Q: What chemical problem does this site pose for a binder?

A: The target, a PRD domain-containing protein from Entomospira, presents helices and loops where greasy and aromatic side chains lie among charged ones. A partner has to cover the former without stranding the latter away from water. Ours is a 74-residue minibinder. All structures and binding outcomes here are computed by a predictive model, not measured.

Target sequence: MDRFNVLRSGGVIDRDTYEQLIRILDKLEIHRDLPISDENGSGLMVYLGLMLMRFKRNEVSAPMASELFEEFKVHKSYYSIALEVIEEIEAMIDLHIPESERQYLVANIFTILDPDGKK

Starting binder: HPWFRVLAAERTGPNTVTAEIETSRGKRVRVTAKNLSAEEVREALDLLQDAARKNERSPEILTIIGLFMHARAR

This is the structural model for those sequences.
Amino acid sequence: MDRFNVLRSGGVIDRDTYEQLIRILDKLEIHRDLPISDENGSGLMVYLGLMLMRFKRNEVSAPMASELFEEFKVHKSYYSIALEVIEEIEAMIDLHIPESERQYLVANIFTILDPDGKK
Amino acid sequence: HPWFRVLAAERTGPNTVTAEIETSRGKRVRVTAKNLSAEEVREALDLLQDAARKNERSPEILTIIGLFMHARAR
């Protein structure tokens, strides 16, 4: 079952947010030349949707465990690119993304940057 | 490469799910999702226990965890 559709049918992500997500992902693909596919982009799309709905409720996610996040920081090139992508998202939504949300965005952007993740 | 796998997941409170995650270097880290509704507990357990049964390193693991790692603004 498509996890994104289950969350949407449960009222987790409204239609306006869904349409905004599509525009954000389209612009990222064009401007950053990100190789977004249905397989590697679903995590980013779902996470962004949930994050945007949290912002509507004045909420933020709990931070990622530091031991998990350290694994992303050691990959300097991908980490730097992920931060640039996050800055572009901030510009598109005209909001600062809190650190706890950025950590999970980094993880989801990594899945796009390294599609060979030796699935 | 930072793909992780779920070793186990269980309900550790009425609103809480805990998962044991193995990092790419074999380190075991416990992650706890708190403040979940009853429906969210069932969903988190279903997804995390399914991931544990698959026993595969997957980029989806952190997406699943991120779905349920929420707290109210302070």
């Amino acid at each position: 079952m498509d996890r994104f559709n289950v969350l949407r049918s449960g009222g987790v992500i409204d239609r306006d947010t869904y349409e905004q997500l599509i525009r954000i992902l389209d612009k990222l693909e064009i401007h950053r030349d990100l190789p977004i596919s249905d397989e590697n982009g679903s995590g980013l799309m779902v996470y962004l949707g949930l994050m945007l709905m949290r912002f509507k409720r004045n909420e933020v996610s709990a931070p990622m465990a530091s031991e998990l996040f350290e694994e992303f920081k050691v990959h300097k090139s991908y980490y730097s690119i992920a931060l640039e992508v996050i800055e572009e998202i901030e510009a598109m939504i005209d909001l600062h993304i809190p650190e706890s949300e950025r950590q999970y965005l980094v993880a989801n952007i990594f899945t796009i940057l390294d599609p060979d993740g030796k699935k | 490469h930072p793909w992780f796998r779920v070793l186990a997941a269980e309900r550790t409170g009425p609103n809480t799910v805990t998962a044991e995650i193995e990092t790419s270097r074999g380190k075991r880290v416990r992650v706890t999702a708190k403040n979940l509704s009853a429906e969210e507990v069932r969903e988190a357990l279903d997804l995390l226990q399914d991931a544990a049964r698959k026993n595969e390193r997957s980029p989806e693991i952190l997406t699943i965890i991120g779905l349920f790692m929420h707290a109210r603004a302070r």

Q: Taking the binder's changes in turn, how do valine in place of Phe4 and lysine in place of Gly66 affect complex formation?

A: It is predicted to be disfavoured. Phe4, on the first strand, lies against the target's Leu68, Glu71 and Phe72, while Gly66, in the second helix, grazes its Tyr47, Arg54 and Tyr104. The mutant has no reliable pose. Valine may cover too little, or lysine may need too much room.

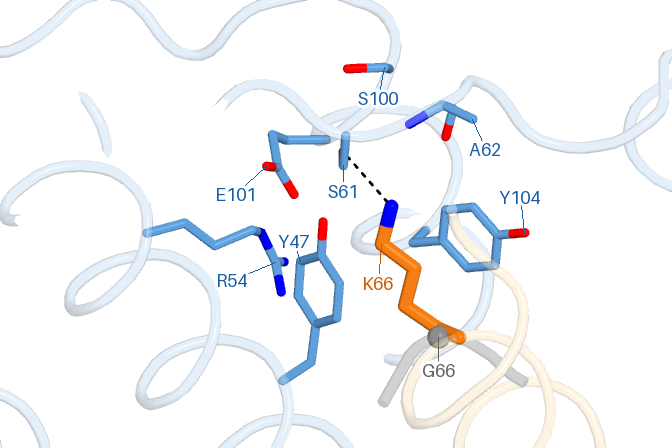
Lysine in place of Gly66 near target Tyr47, Arg54 and Tyr104, with the old residue gray, the new orange and the target's blue. Throughout, dashed lines are the polar contacts of just the one model drawn; some don't hold up in repeat predictions, and the text doesn't count them.

Q: Do phenylalanine in place of Ile21, leucine in place of Ser24 and aspartate in place of Arg25 make a stronger or weaker candidate?

A: Weaker, the model suggests, and no dependable pose emerges. Ile21 touches target Leu68, while Ser24 and Arg25 hold target Glu71 by a hydrogen bond and a salt bridge. Leucine's side chain cannot hydrogen-bond and aspartate could repel the glutamate, though no single change is isolated.

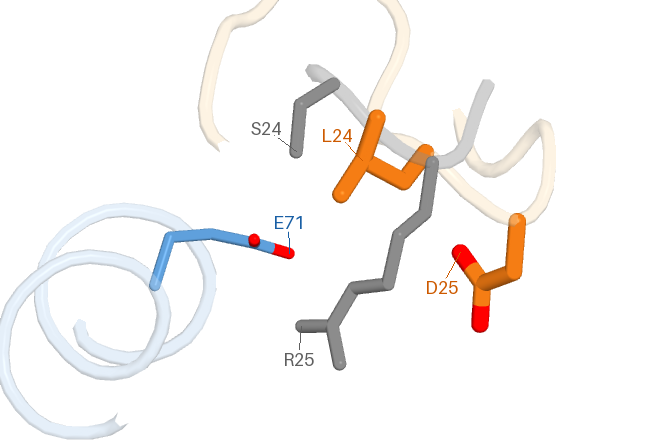
Leucine in place of Ser24 and aspartate in place of Arg25, with target Glu71.

Q: Leucine in place of Ala44: gain, loss or wash?

A: A large predicted gain, making this the best design so far. Neither residue at this first-helix position steadily touches the target. The pose shifts, however, and binder Trp3 meets target Glu71, Phe72 and His75 as binder Pro2 leaves the first two. Leucine may alter the binder's internal packing, but that is only an inference.

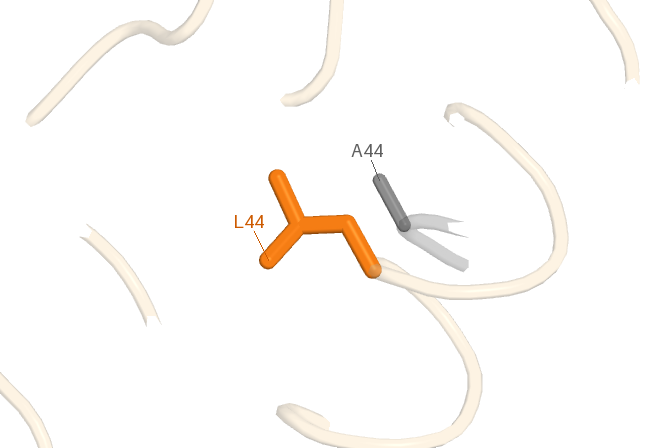
Leucine in place of Ala44, with no target residue close enough to draw.

Q: Building on Leu44, are glutamate in place of Val29, tyrosine in place of Glu60 and serine in place of Thr63 an upgrade?

A: No, a steep predicted downgrade, with no trustworthy pose. Val29 rests on target Glu67 and Leu68, Thr63 on target Ala107 and Asn108, and Glu60 only brushes target Thr111. An acid facing a glutamate and a leucine is one plausible culprit.

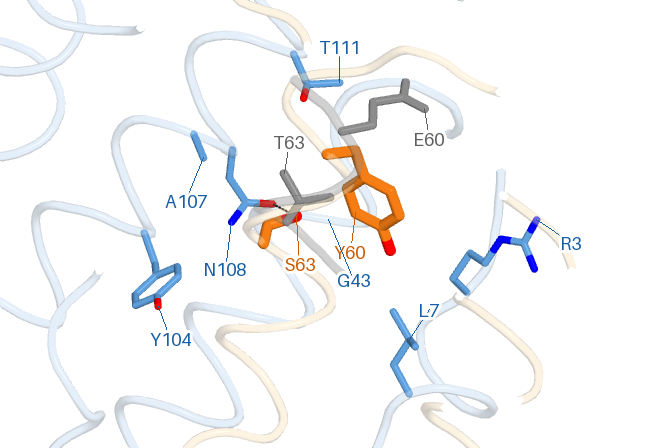
Tyrosine in place of Glu60 and serine in place of Thr63, near target Ala107, Asn108 and Thr111.

Q: What does lysine in place of Arg74 do to complex formation?

A: It is predicted to be strongly disfavoured. The binder's last residue gives up its packing against target Val60 and just reaches target Asn58. Far away, binder Trp3 loses target Glu71 and His75. The charge is unchanged, so arginine's longer, flat-ended shape may be what helps.

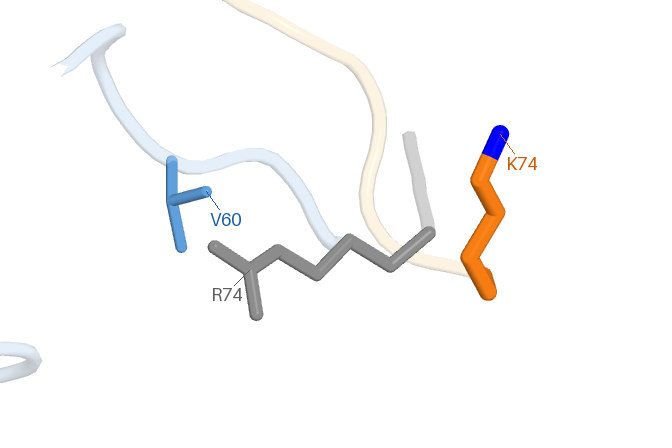
Lysine in place of Arg74, with target Val60.

Q: Is the mutant with arginine in place of Lys27 stronger or weaker?

A: Much weaker, by prediction. Lys27, on the third strand, lies along target Glu67 and forms a salt bridge with it, whereas arginine hardly makes contact. Binder Trp3 and Pro59 also lose target Phe72. Keeping a charge apparently does not guarantee keeping the geometry.

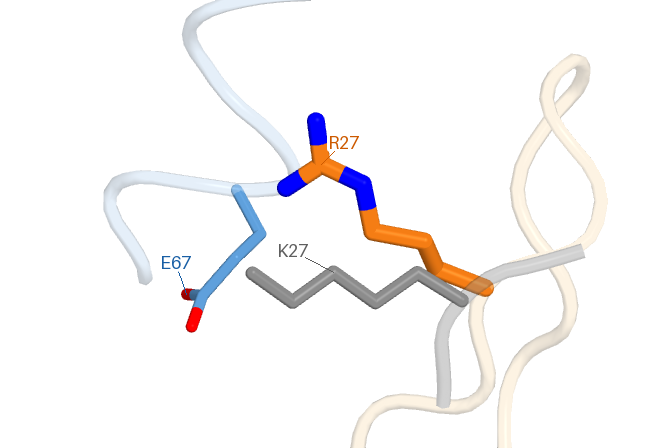
Arginine in place of Lys27, with target Glu67.

Q: Gain, loss or wash for valine in place of Ile21, methionine in place of Arg25 and serine in place of Lys27?

A: A heavy predicted loss, and the model cannot place the binder with confidence. The changes shorten the side chain on target Leu68, remove the salt bridge to target Glu67 and neutralize a charge near target Glu71. Any of these could contribute.

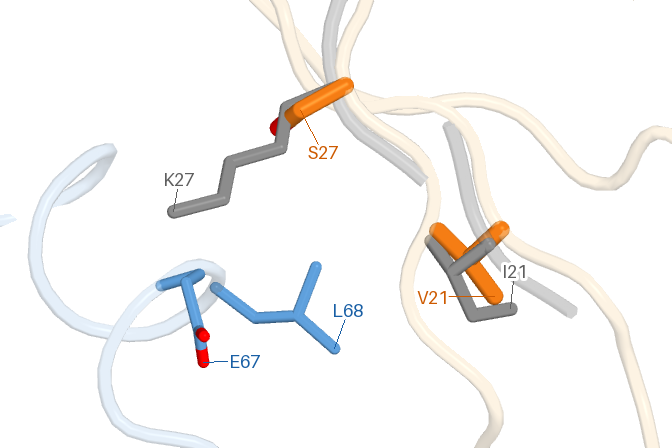
Valine in place of Ile21 and serine in place of Lys27, with target Glu67 and Leu68.

Q: Do alanine in place of Pro59 and phenylalanine in place of Leu67 improve on the best design so far?

A: No, they are a major downgrade in the model. Both sit in the second helix. Pro59 contacts target Phe72, but alanine merely grazes target Thr111. Phenylalanine keeps leucine's contact with target Tyr47 and adds Val46, while binder Trp3 loses target Glu71 and His75. Alanine may be too small, or the ring too bulky.

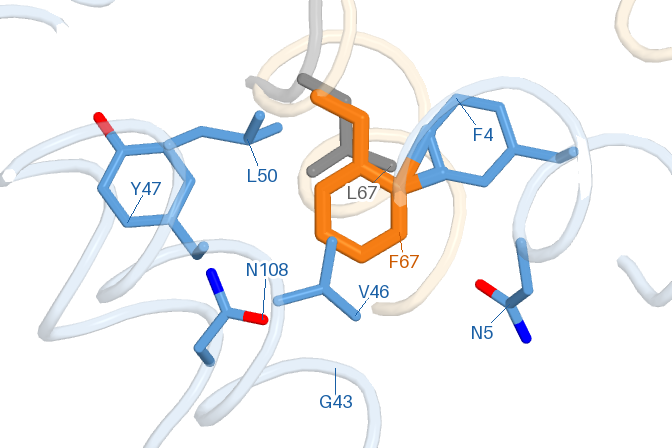
Phenylalanine in place of Leu67, near target Val46, Tyr47 and Leu50.

Q: How does complex formation fare with asparagine in place of Asp50, arginine in place of Glu60 and tyrosine in place of Met69?

A: It is expected to be disfavoured. Position 50 has no steady target contact, and position 60 very little, before or after. Met69 touches target Ala62 and Tyr104 and forms a backbone hydrogen bond with that alanine. Tyrosine keeps only the packing on the alanine, so its rigid ring may fit less well.

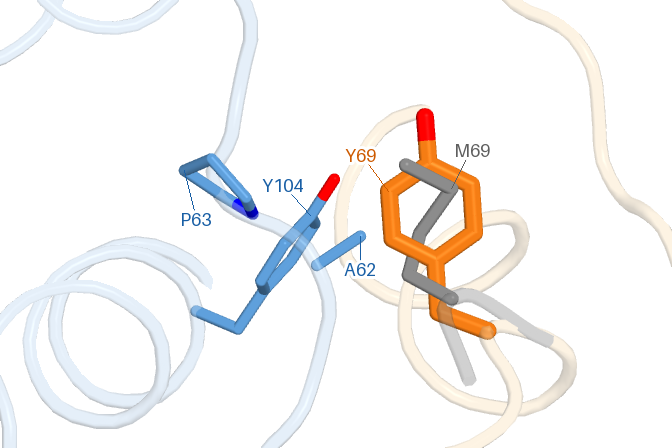
Tyrosine in place of Met69, with target Ala62, Pro63 and Tyr104.

Q: Stronger or weaker with arginine in place of Glu60 and isoleucine in place of Thr63?

A: Far weaker, as modelled. Arginine again only skims target Thr111. Isoleucine retains threonine's contacts with target Ala107 and Asn108 and adds Thr111, but binder Met69 loses its backbone bond and its packing. Extra bulk in the helix may dislodge the following loop, though arginine could share the blame.

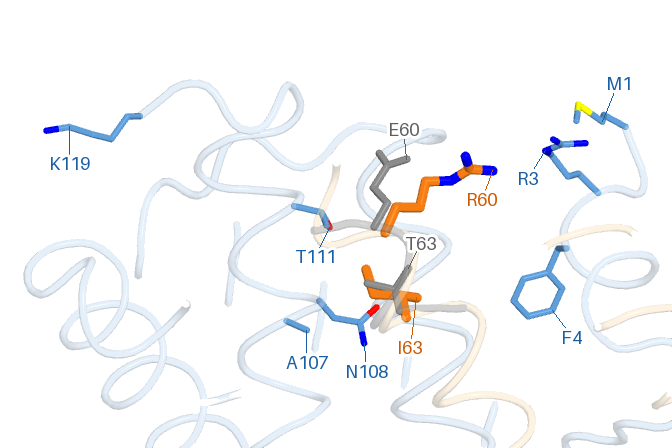
Isoleucine in place of Thr63 and arginine in place of Glu60, near target Arg3, Ala107, Asn108 and Thr111.

Q: Asparagine in place of His1, valine in place of Glu43 and phenylalanine in place of Ile64: gain, loss or wash?

A: A large computed loss. Only Glu43 touches the target, faintly, at Leu7, and none of the replacements makes steady contact. Binder Met69 again loses its backbone bond, but the contacts do not explain why.

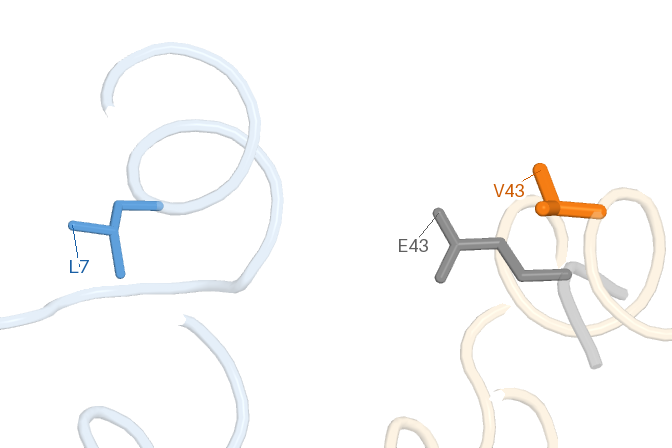
Valine in place of Glu43, with target Leu7.

Q: Are arginine in place of Glu39 and isoleucine in place of Pro59 an upgrade?

A: Yes, a predicted upgrade, and now the best design so far. Position 39 has no steady target contact either way. Where proline meets only target Phe72, isoleucine also reaches Ala107, Phe110 and Thr111. The pose shifts, with binder Pro2 taking over from Trp3 on target Glu71, Phe72 and His75. Better coverage of a greasy patch is a reasonable explanation, but the two changes are not tested apart.

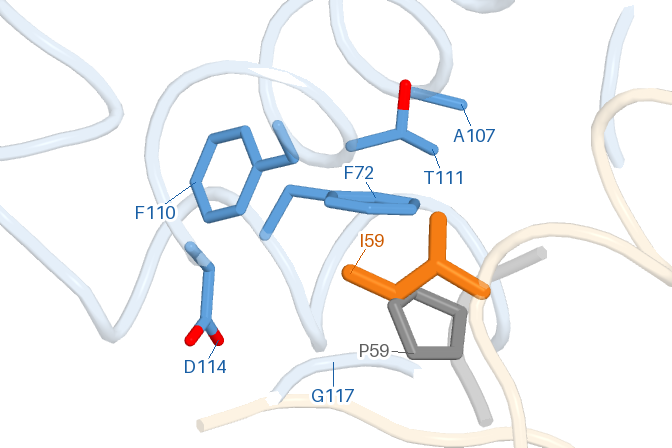
Isoleucine in place of Pro59, with target Phe72, Ala107, Phe110 and Thr111.

Q: With Arg39 and Ile59 carried forward, how do asparagine in place of Arg25, glutamine in place of Glu56 and isoleucine in place of Leu67 affect complex formation?

A: The prediction is that they disfavour it. Arg25 now lies against target Glu71 and Val74, whereas the shorter asparagine scarcely reaches the glutamate. Isoleucine keeps target Val46 and Leu50 but loses Tyr47, and position 56 makes no steady contact. The pose moves, taking binder Pro2 off its patch. Losing arginine's reach may be part of the cost.

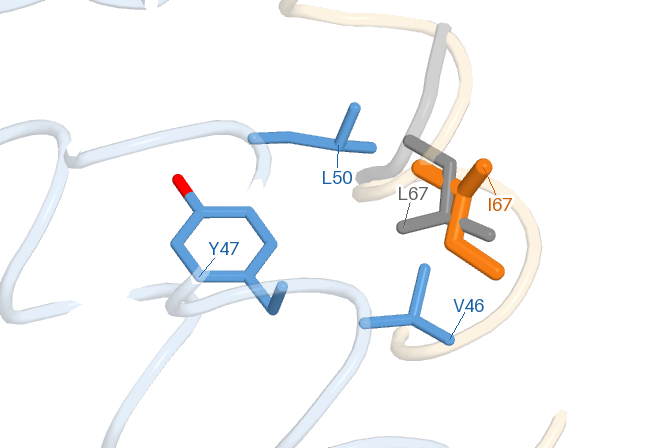
Isoleucine in place of Leu67, with target Val46, Tyr47 and Leu50.

Q: Do glutamine in place of Glu56 and aspartate in place of Leu67 give a stronger or weaker candidate?

A: Much weaker, according to the model. Position 56 still lacks steady contact. Aspartate only brushes target Val46, Tyr47 and Leu50, all of which leucine covers, and binder Met69 loses its backbone bond. A short, charged group probably suits this greasy surface poorly.

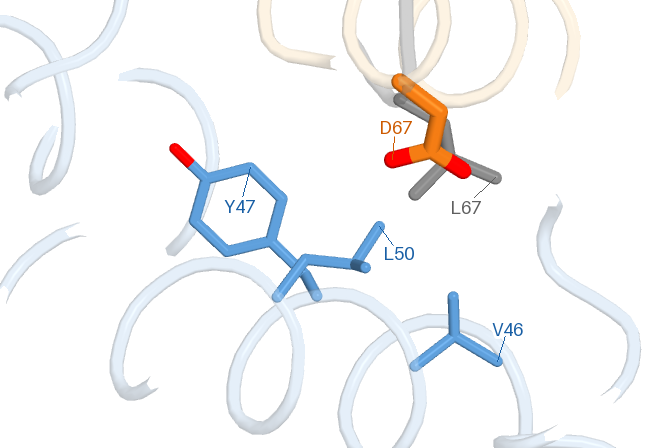
Aspartate in place of Leu67, with target Val46, Tyr47 and Leu50.

Q: Is leucine in place of Pro2 a gain, a loss or a wash?

A: A predicted wash, so it is not carried forward. Both residues lie against target Glu71, Phe72, His75 and Phe110, suggesting that either nonpolar side chain can serve.

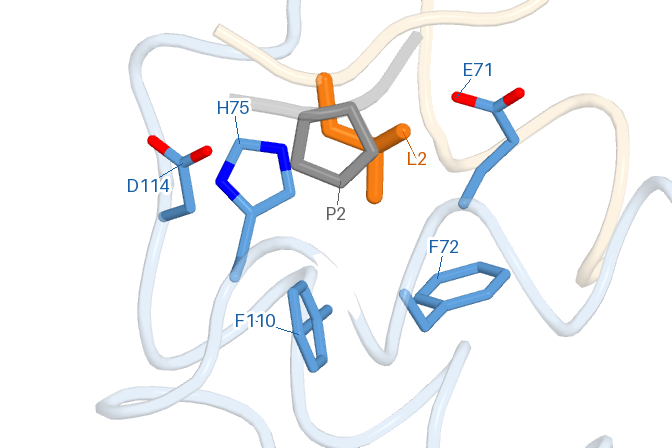
Leucine in place of Pro2, with target Glu71, Phe72, His75 and Phe110.

Q: Is the mutant with glutamine in place of Thr23, threonine in place of Leu62 and serine in place of Arg74 an upgrade?

A: No, a sharp computed downgrade. Glutamine keeps the hydrogen bond to target Glu71 and adds one to the backbone of target Glu67. However, threonine only grazes target Met64, Leu68, Phe72 and Tyr104, which Leu62 nestles against. Serine loses arginine's contact with target Glu59, though it also removes a like charge near target Arg57. The lost packing may outweigh the new bond.

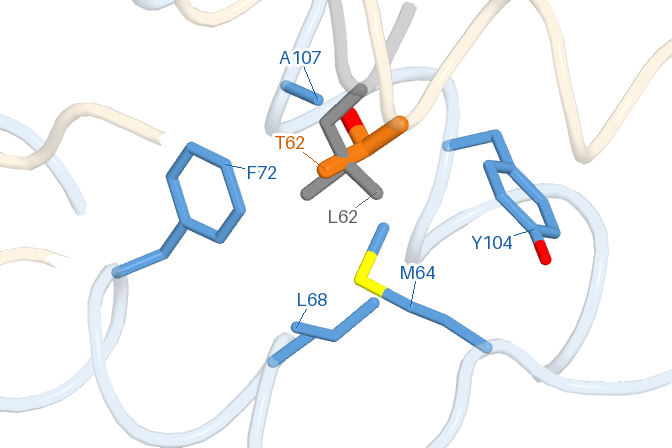
Threonine in place of Leu62, with target Met64, Leu68, Phe72 and Tyr104.

Q: What happens to complex formation with leucine in place of Pro2, isoleucine in place of Leu62 and glutamine in place of Leu67?

A: It is predicted to be favoured, and all three join the best design so far. Leu2 keeps proline's contacts, Ile62 retains target Phe72 and Tyr104, and Gln67 retains target Val46 and Leu50. Unlike aspartate, glutamine is uncharged and may be long enough to pack while keeping its tip in water. Binder Arg74 also leaves target Arg57, perhaps easing repulsion. Leu2 alone is neutral, so the other changes probably matter, but thinner packing does not explain the gain.

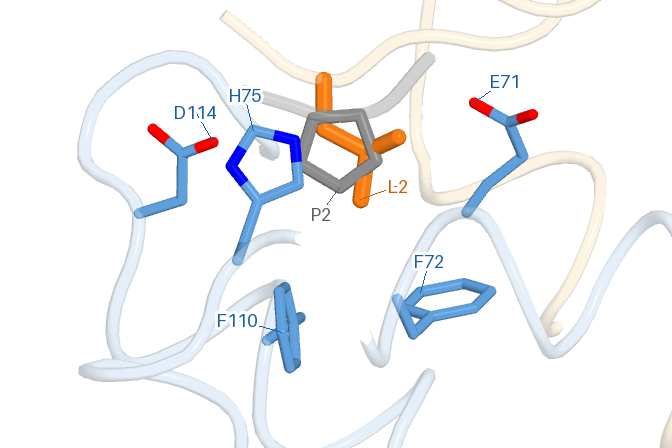
Leucine in place of Pro2, with target Glu71, Phe72, His75 and Phe110.

Q: Does aspartate in place of Gly66 make that design stronger or weaker?

A: Far weaker, the model indicates. Aspartate presses against target Tyr47 and Tyr104, which glycine only skirts. The pose shifts, binder Ile62 loses target Phe72 and Tyr104, and binder Gln67 loses target Val46. Together with the earlier lysine mutant, this suggests little room for a side chain, or little tolerance for charge.

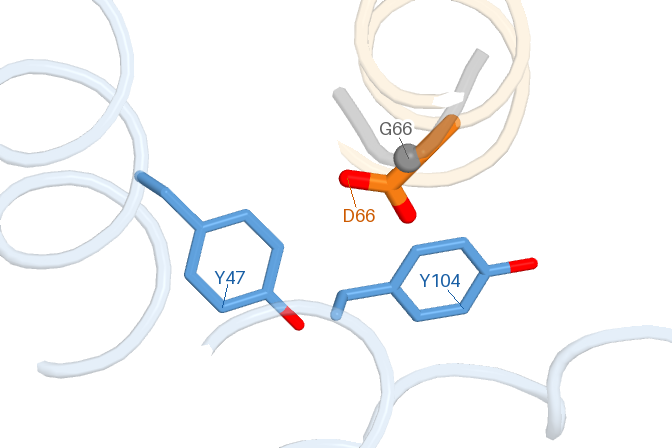
Aspartate in place of Gly66, with target Tyr47 and Tyr104.

Q: Which design comes out best overall?

A: The one carrying Leu2, Arg39, Leu44, Ile59, Ile62 and Gln67. It is predicted to bind far better than the starting design, with a confidently modelled interface.

Final binder: HLWFRVLAAERTGPNTVTAEIETSRGKRVRVTAKNLSAREVRELLDLLQDAARKNERSIEIITIIGQFMHARAR

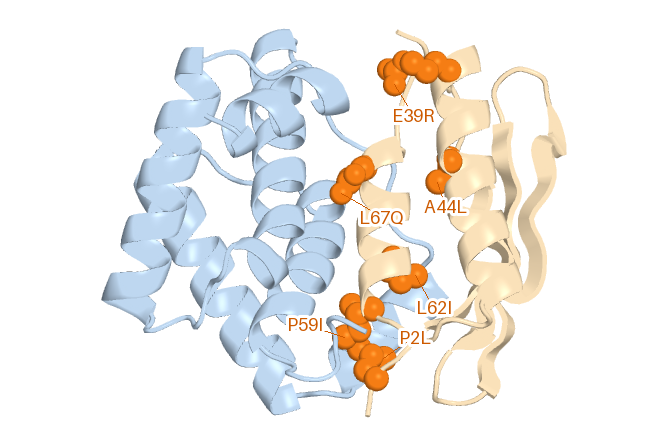
The final complex, with the target pale blue, the binder pale orange and side chains that differ from the start as orange spheres.

Q: So what does this target want from a binder?

A: The predictions favour nonpolar cover over the target's Leu68, Phe72, Tyr104 and Phe110, supplied by leucine or proline at binder position 2, along with Phe4, Ile21, Val29, Ile59 and Ile62. Around that core, binder Thr23 and Arg25 pair with target Glu71, and binder Arg72 with target Glu59. Binder Thr63 rests on target Ala107 and Asn108, an uncharged Gln67 on target Val46 and Leu50, and a flexible Met69 bonds through its backbone to target Ala62. The model also prefers binder Leu44, despite its lack of direct contact, and keeping Lys27 and Arg74.

It disfavours aspartate in place of Gly66. With less certainty, since those changes come in groups, it argues against acids at binder positions 25, 29 and 67, smaller side chains at 4, 59 and 62, and added contacts that cost the backbone bond at Met69.